# Substitutions in a minibinder against the acetolactate synthase small subunit

The target, from the small subunit of a bacterial acetolactate synthase, has the sequence: MKHTLSCLVKNQRGVLARVSEAFASAGISIDSLAVAETEDTEVSRATIVVSGDEATLAEAERQCEALDVVLQLEDLASEEFYARELLLLKVRIEPDTITRIMQAAELFEARVIGMSDRTITLELAGEHRAIDGLLKMMRPLGIVALARSGLIAVSVTDEEELDAAAAPLV

The starting design, a helical minibinder of 76 residues, has the sequence: SPEAEALTAMVKRQVDTLVRYFIRSYDLDEEDLEQLRAFRAEAFRRMDADQTLESLERAKLDFIRAGVGYIARRRQ

This is the structural model for those sequences.
Amino acid sequence: MKHTLSCLVKNQRGVLARVSEAFASAGISIDSLAVAETEDTEVSRATIVVSGDEATLAEAERQCEALDVVLQLEDLASEEFYARELLLLKVRIEPDTITRIMQAAELFEARVIGMSDRTITLELAGEHRAIDGLLKMMRPLGIVALARSGLIAVSVTDEEELDAAAAPLV
Amino acid sequence: SPEAEALTAMVKRQVDTLVRYFIRSYDLDEEDLEQLRAFRAEAFRRMDADQTLESLERAKLDFIRAGVGYIARRRQ
């Protein structure tokens, strides 16, 4: 079962290693991790997609929340959220495939961002299903290389992110 | 046939997608734009002359190669 987690962390050296260790110690595999600074340069948001059973995930979340560098952790499965992923995809150009490649790109609204006499490179920013759908159509056509950002997400609601940053000092 | 005409229109749209890619991706002056329009016109002429899938794909590939080759020479 996949869970999408949103984690606000202090922007400190080694923070990603500590967060990753919490999941590894619980036996949870991280499927994707995307991290960048928020509007507060001292705070970063990590969007973490993980797979595991509910009990194992609950332990990993508990260990992660216990870290002093973790300001907030949300499991977005129980919430409404906006989510997107970026794909960069390089596909081989052949006389008998180029039309199908461009048909698929049009269908998914992917953008041509590069060409050579041997390859075409596409960009798609979209929901996870759209990314997977395009890849499924392109796989038999000669994928040369791909890069995925992993999912990024924010809550639909306006209230939760900054209140959790007020962790007590003692 | 209606099917051949629909296929030709689709492939022409794909050429125009590639034209927009060239314009967006490079700092083209008026001479460059005129050359790109000439490549497009030749591709469309070939596509109208022979609407088989094989011919349409070849004309589009030749357009790609012409455009990529021209840009490579311009960028040095």
């Amino acid at each position: 079962m996949k869970h999408t987690l949103s984690c606000l962390v202090k922007n400190q050296r080694g923070v990603l290693a500590r967060v990753s260790e919490a999941f590894a110690s619980a036996g949870i595999s991280i499927d994707s991790l995307a991290v960048a600074e928020t509007e507060d340069t001292e705070v970063s948001r990590a969007t973490i997609v993980v797979s595991g059973d509910e009990a194992t995930l609950a332990e990993a979340e508990r260990q992660c929340e216990a870290l002093d560098v973790v300001l907030q952790l949300e499991d977005l499965a129980s919430e409404e959220f906006y989510a997107r992923e970026l794909l960069l995809l390089k596909v081989r150009i052949e006389p008998d495939t180029i039309t199908r490649i461009m048909q698929a790109a049009e269908l998914f609204e992917a953008r041509v961002i590069g060409m050579s006499d041997r390859t075409i490179t596409l960009e798609l920013a979209g929901e996870h299903r759209a990314i997977d759908g395009l890849l499924k159509m392109m796989r038999p056509l000669g994928i040369v290389a791909l890069a995925r950002s992993g999912l990024i997400a924010v809550s639909v609601t306006d209230e939760e992110e900054l209140d959790a940053a007020a962790a007590p000092l003692v | 046939s209606p099917e051949a005409e629909a296929l030709t229109a689709m492939v022409k749209r794909q050429v125009d997608t590639l034209v927009r890619y060239f314009i967006r991706s490079y700092d083209l002056d008026e001479e460059d734009l005129e050359q790109l329009r000439a490549f497009r016109a030749e591709a469309f002429r070939r596509m109208d002359a022979d609407q088989t899938l094989e011919s349409l794909e070849r004309a589009k590939l030749d357009f790609i190669r012409a455009g990529v080759g021209y840009i490579a020479r311009r960028r040095q």

The site on the target comprises a loop from I93 to D96, a helix bearing I98, T99, M102, Q103 and E106, and a strand from R111 to M115 that leads into a loop at S116 and D117. It offers hydrophobic side chains interspersed with polar groups. Below, residues numbered 93 or higher belong to the target, and all others to the binder. Every structure and outcome is a computer prediction, not a measurement.

1. The first candidate carries L18F, in helix 1 of the binder. The starting design has no reliable placement on the target, so no partners can be assigned to L18. In essence, the substitution reduces predicted binding. The candidate cannot be placed reliably either, which leaves the loss without a structural explanation, and the starting design is retained.

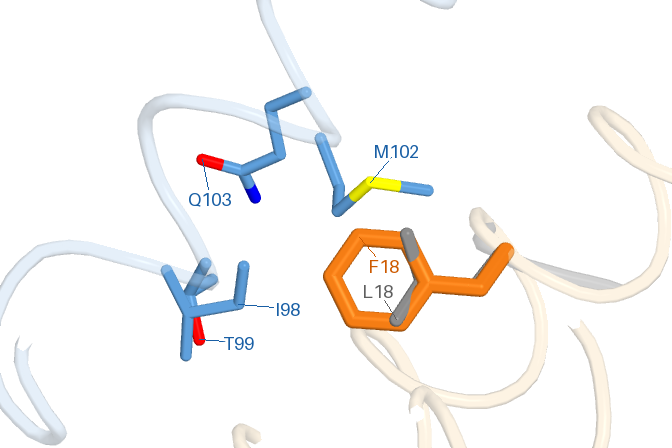
L18F near target I98, T99, M102 and Q103, with the old binder laid onto the new pose, the old side chain in gray, the new one in orange and target residues in blue. The close-ups each come from a single predicted structure, whose polar contacts are dashed; the description keeps to bonds found in a majority of the models.

2. K60L replaces a lysine in helix 3, whose partners are likewise uncertain. This candidate is predicted to bind far more tightly than the starting design and becomes the best design so far. The binder now takes up a definite position, with L60 resting against target I98 and T99. Leucine probably suits this spot because it can cover the nonpolar I98 without the cost of burying a charge.

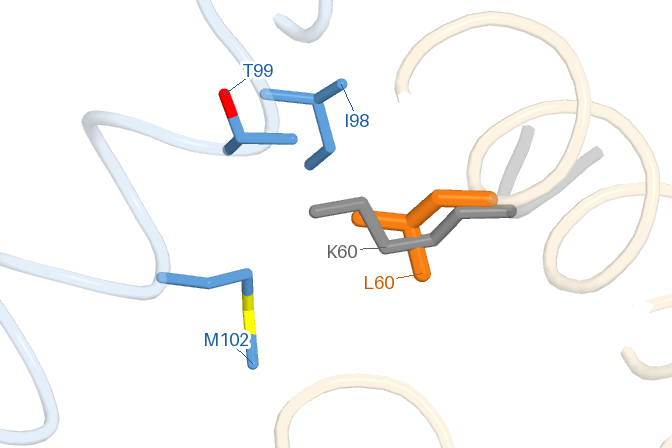
K60L with target I98, T99 and M102.

3. Next comes L61F, at the adjacent position, where leucine touches target P95. The variant is expected to bind more tightly than the best design so far, and the substitution is carried forward. F61 lies along target I93, E94 and P95, although binder E57 loses its contact with P95. The broad aromatic ring appears to cover enough of the loop to outweigh that loss.

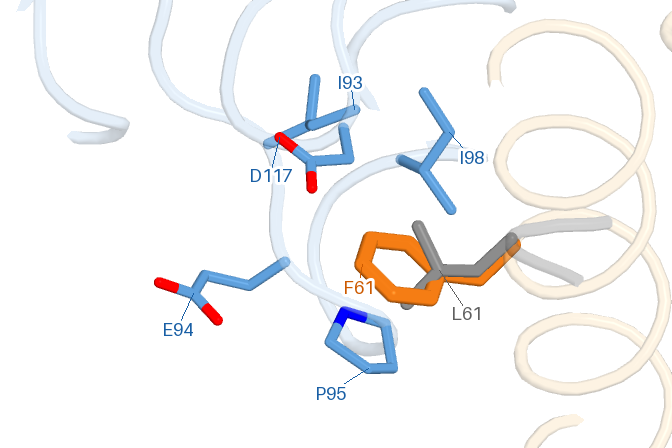
L61F with target I93, E94, P95, I98 and D117.

4. Y21F removes a hydroxyl group from helix 1. Y21 lies along the target strand from V112 to M115 and forms a hydrogen bond with the backbone of M115. Relative to the best design so far, the candidate is predicted to be an equivalent binder, and it is not adopted. F21 touches the same stretch of strand without the hydrogen bond. That bond may bring little net benefit, as often happens when a polar group must give up water to form one.

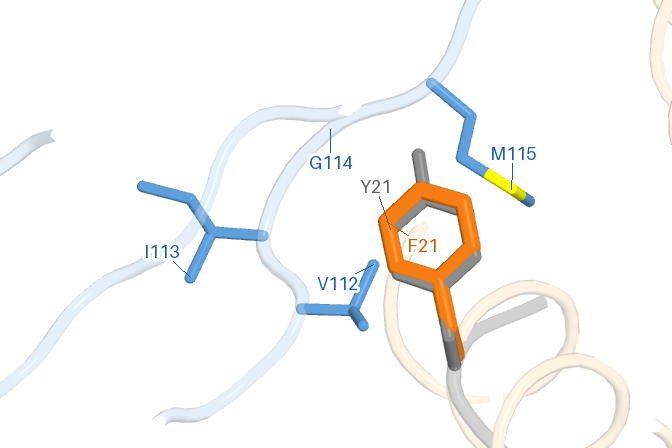
Y21F with target V112, I113, G114 and M115.

5. R58F puts an aromatic ring in place of a helix 3 arginine that contacts target P95. Modelled binding remains comparable, and R58 stays. F58 also touches P95 and finds no further partner, which suggests that this contact depends on neither a positive charge nor a ring.

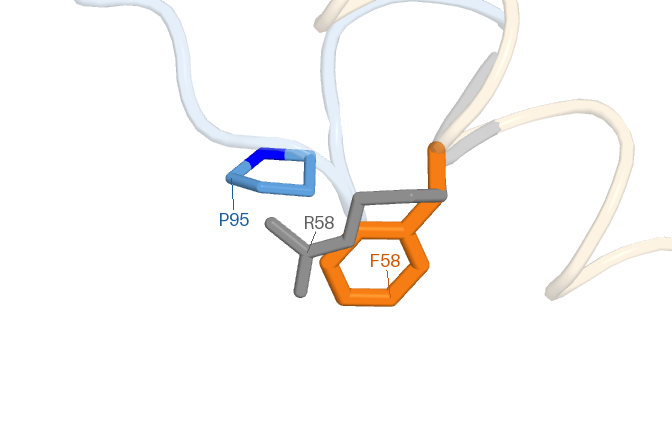
R58F with target P95.

6. Y21V exchanges the tyrosine lying along the target strand, and hydrogen bonded to M115, for a small branched residue. The net effect is to leave predicted binding about where it was, so the substitution is set aside. V21 reaches only target V112 and M115, while binder I64 gains a contact with I93 and binder R65 gains one with D117. These gains may offset the reduced coverage of the strand.

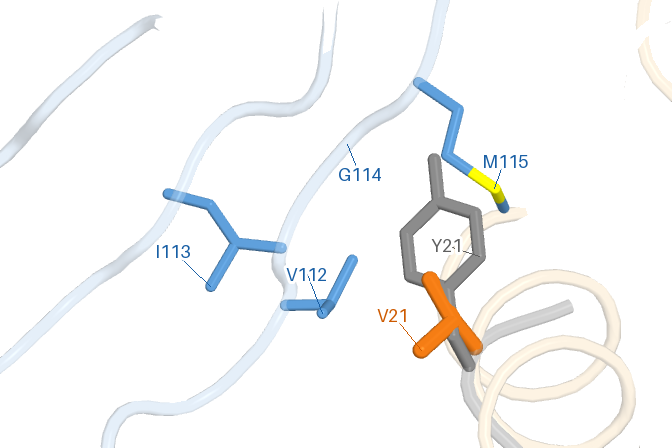
Y21V with target V112, I113, G114 and M115.

7. Y21F/G67A combines removal of the hydroxyl that bonds to target M115 with a change in helix 3, where G67 has no persistent contact with the target. The prediction is tighter binding than for the best design so far, and both substitutions are kept. F21 still spans V112 to M115, A67 makes no lasting target contact, and binder F22 loses its contact with M115. Because Y21F alone is neutral in the same background, the gain seems to require G67A, either by itself or together with F21. The contacts do not explain it, but alanine favors a helix more than glycine does and may steady helix 3.

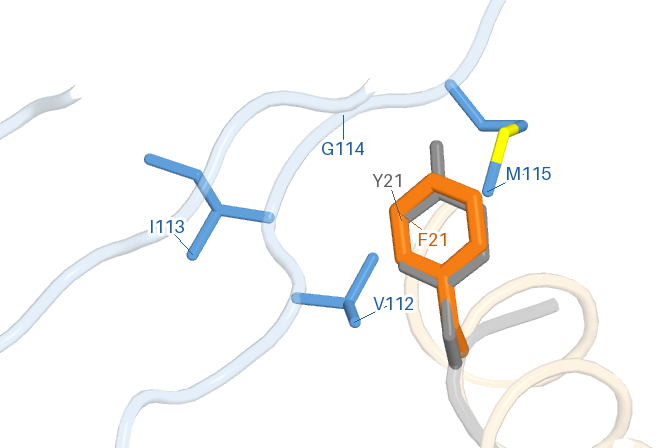
Y21F, from the Y21F/G67A candidate, with target V112, I113, G114 and M115.

8. Q14T shortens a helix 1 residue that sits against target T99 and M102 and forms a hydrogen bond with the T99 backbone. Compared with the best design so far, the candidate is predicted to be a far poorer binder and is discarded. T14 retains only the contact with M102. Binder T17 and L18 both lose touch with that methionine, although binder E57 regains P95. Threonine is probably too short to reach the target backbone, and the disturbance seems to spread along helix 1.

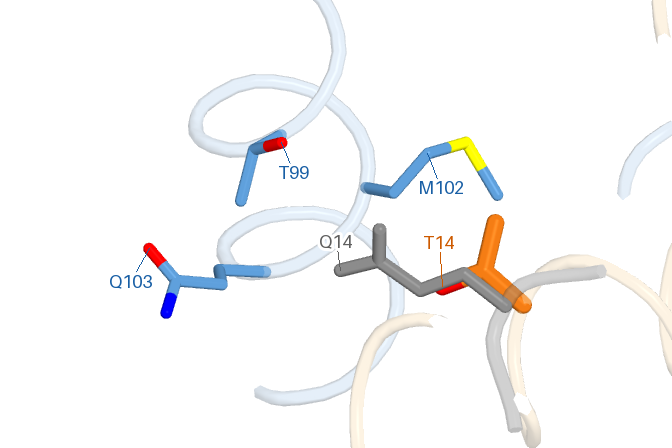
Q14T with target T99, M102 and Q103.

9. F61Q places a polar amide where the ring covers target I93, E94 and P95. Computed binding deteriorates sharply, so F61 stays. Q61 touches only P95, and a new hydrogen bond from binder E57 to target T99 does not make up the difference. Leucine and glutamine both miss I93 and E94, and both fare worse than phenylalanine, which points to a need for a large nonpolar surface against this loop.

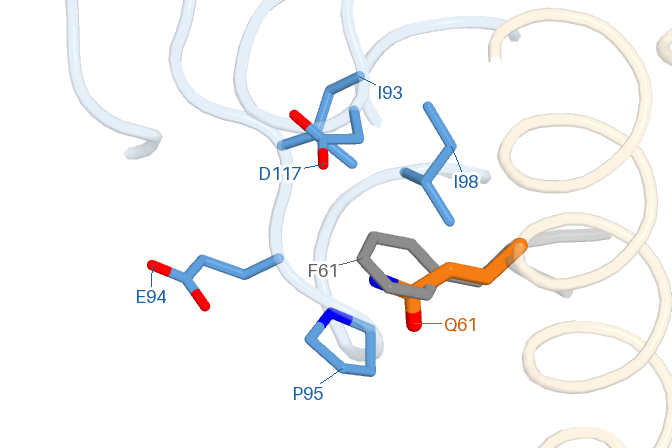
F61Q with target I93, E94, P95, I98 and D117.

10. R58H replaces the arginine beside target P95 with a shorter, mostly uncharged histidine. The substitution leaves expected binding essentially unchanged and is not taken up. H58 keeps the contact with P95. Arginine, phenylalanine and histidine thus perform alike here, perhaps because each can supply the same modest contact with the proline.

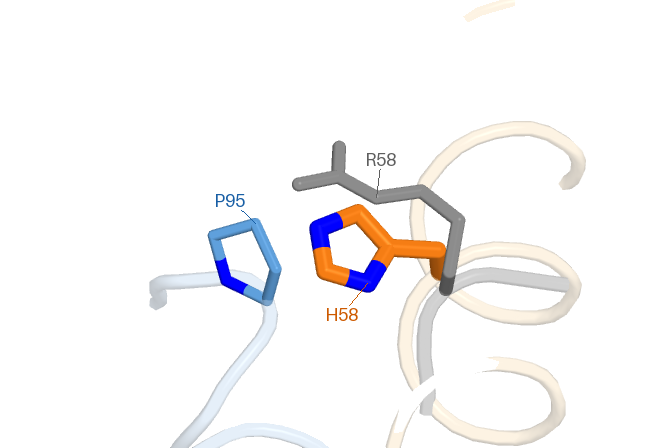
R58H with target P95.

11. R13K/L18F alters two residues in helix 1. R13 forms a salt bridge with target E106, while L18 nestles among target M102, V112 and M115. The candidate is predicted to bind much more loosely than the best design so far, and neither substitution is kept. K13 preserves the salt bridge, and F18 touches M102 and M115 but trades V112 for I120. The ring may fit poorly in a space that suits leucine, in keeping with the first candidate. That earlier comparison lacks a reliable structure, however, and R13K is not tested alone, so the loss cannot be assigned to either change.

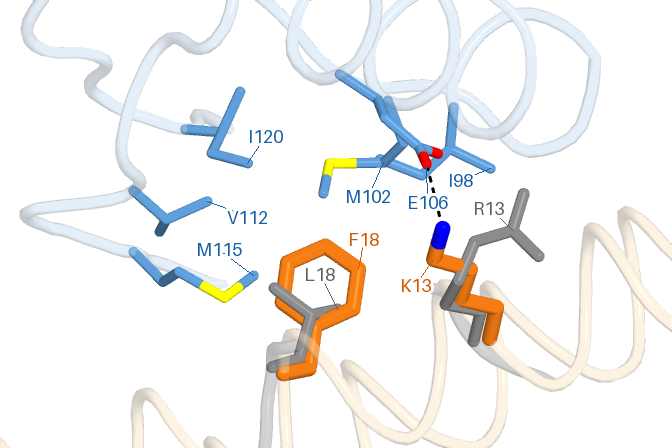
R13K/L18F with target I98, M102, E106, V112, M115 and I120.

12. R24Y changes a helix 1 arginine that lies against target R111, despite their like charges, and forms a hydrogen bond with the backbone of V112. This variant is expected to bind less tightly than the best design so far, and R24 is retained. Y24 makes no sustained contact with the target. Losing the hydrogen bond and the packing apparently costs more than is gained by relieving any repulsion.

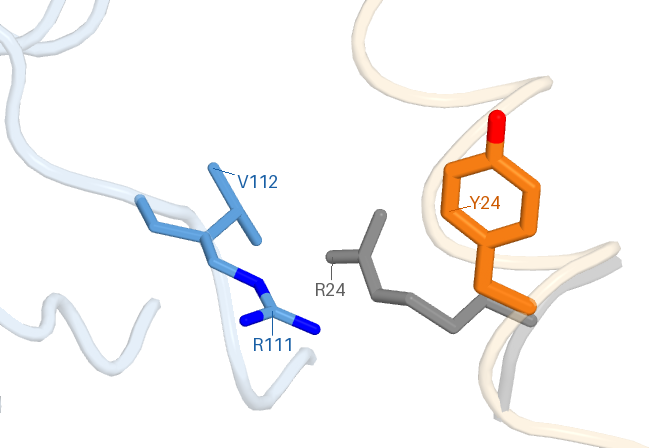
R24Y with target R111 and V112.

13. Q14L substitutes a nonpolar side chain of similar size for the glutamine that touches target T99 and M102 and bonds to the T99 backbone. Relative to the best design so far, it makes a much poorer binder in the prediction, and Q14 stays. L14 still touches both target residues but cannot form the hydrogen bond. Since threonine and leucine share this defect and both fare badly, the bond is the likeliest reason that glutamine matters.

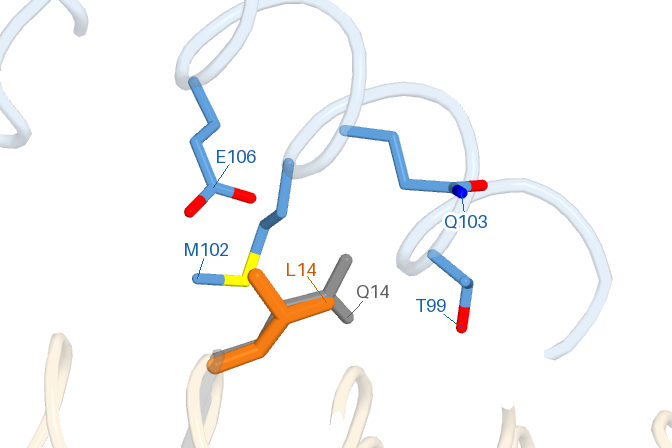
Q14L with target T99, M102, Q103 and E106.

14. R24F puts a wholly nonpolar ring in place of the arginine that meets target R111 and the V112 backbone. Modelled binding weakens, and the candidate is dropped. Like tyrosine, F24 fails to keep hold of the target. The agreement suggests that the position benefits from the reach and hydrogen bond donors of arginine.

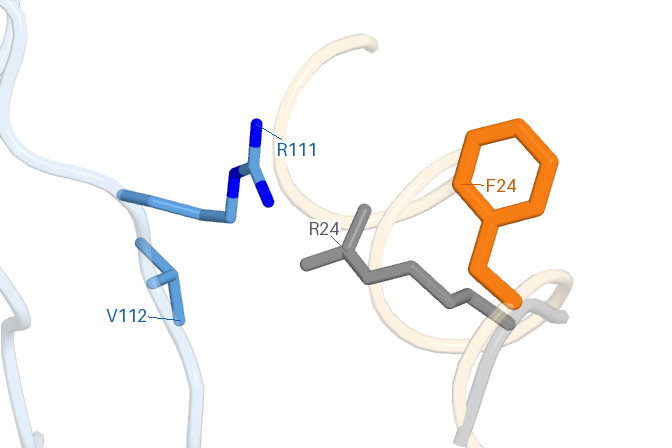
R24F with target R111 and V112.

15. R65H changes a helix 3 arginine that only grazes target D117. In effect, predicted binding stays as it was, and the substitution is not adopted. H65 rests against D117 and forms a hydrogen bond with its backbone. The added contacts bring no evident gain, possibly because they only replace interactions with water.

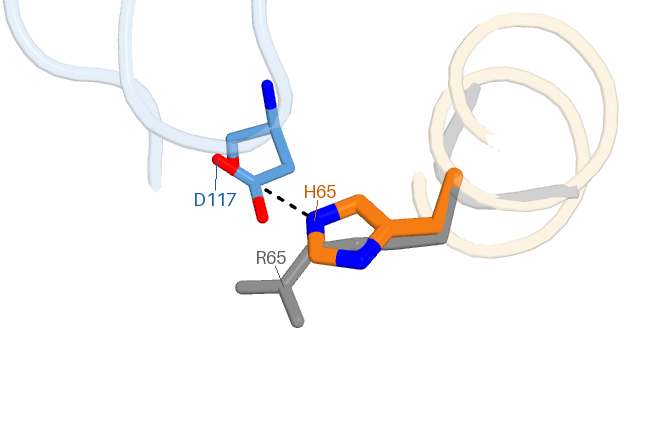
R65H with target D117.

The best design overall is candidate 7, which carries Y21F/K60L/L61F/G67A. It has a confidently modelled interface and is predicted to bind far better than the starting design.

Its sequence is: SPEAEALTAMVKRQVDTLVRFFIRSYDLDEEDLEQLRAFRAEAFRRMDADQTLESLERALFDFIRAAVGYIARRRQ

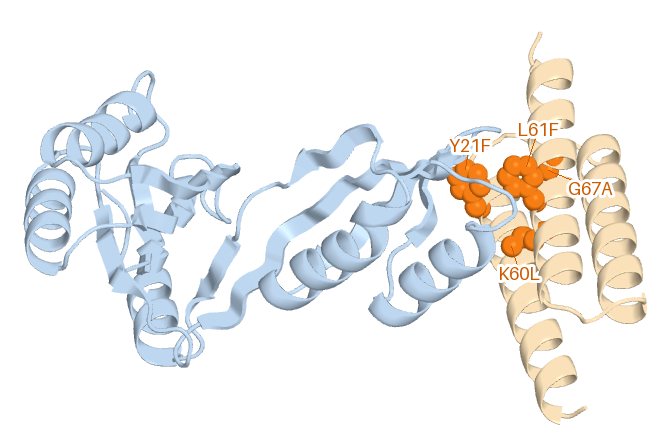
The whole final complex, with the target in pale blue, the binder in pale orange and the side chains that differ from the start as orange spheres.

For this target, the predictions favor a binder that presents hydrophobic side chains from two helices, supported by well placed polar groups. On helix 3, they favor leucine at position 60 against target I98 and T99, and phenylalanine at 61 across the loop from I93 to P95. Alanine at 67, tested only alongside F21, may help by stabilizing the helix. On helix 1, they favor Q14 and R24, which form hydrogen bonds with the target backbone at T99 and V112. The preferred design also keeps L18 among target M102, V112 and M115, and R13 paired with E106, although their separate contributions are less certain.

Binder positions 21, 58 and 65 tolerate the substitutions tried, so a hydrogen bond gained or lost need not change predicted binding. The changes to avoid are those that remove the amide at 14, put lysine back at 60, replace the ring at 61 with a smaller or polar side chain, or place an aromatic residue at 24 and probably at 18.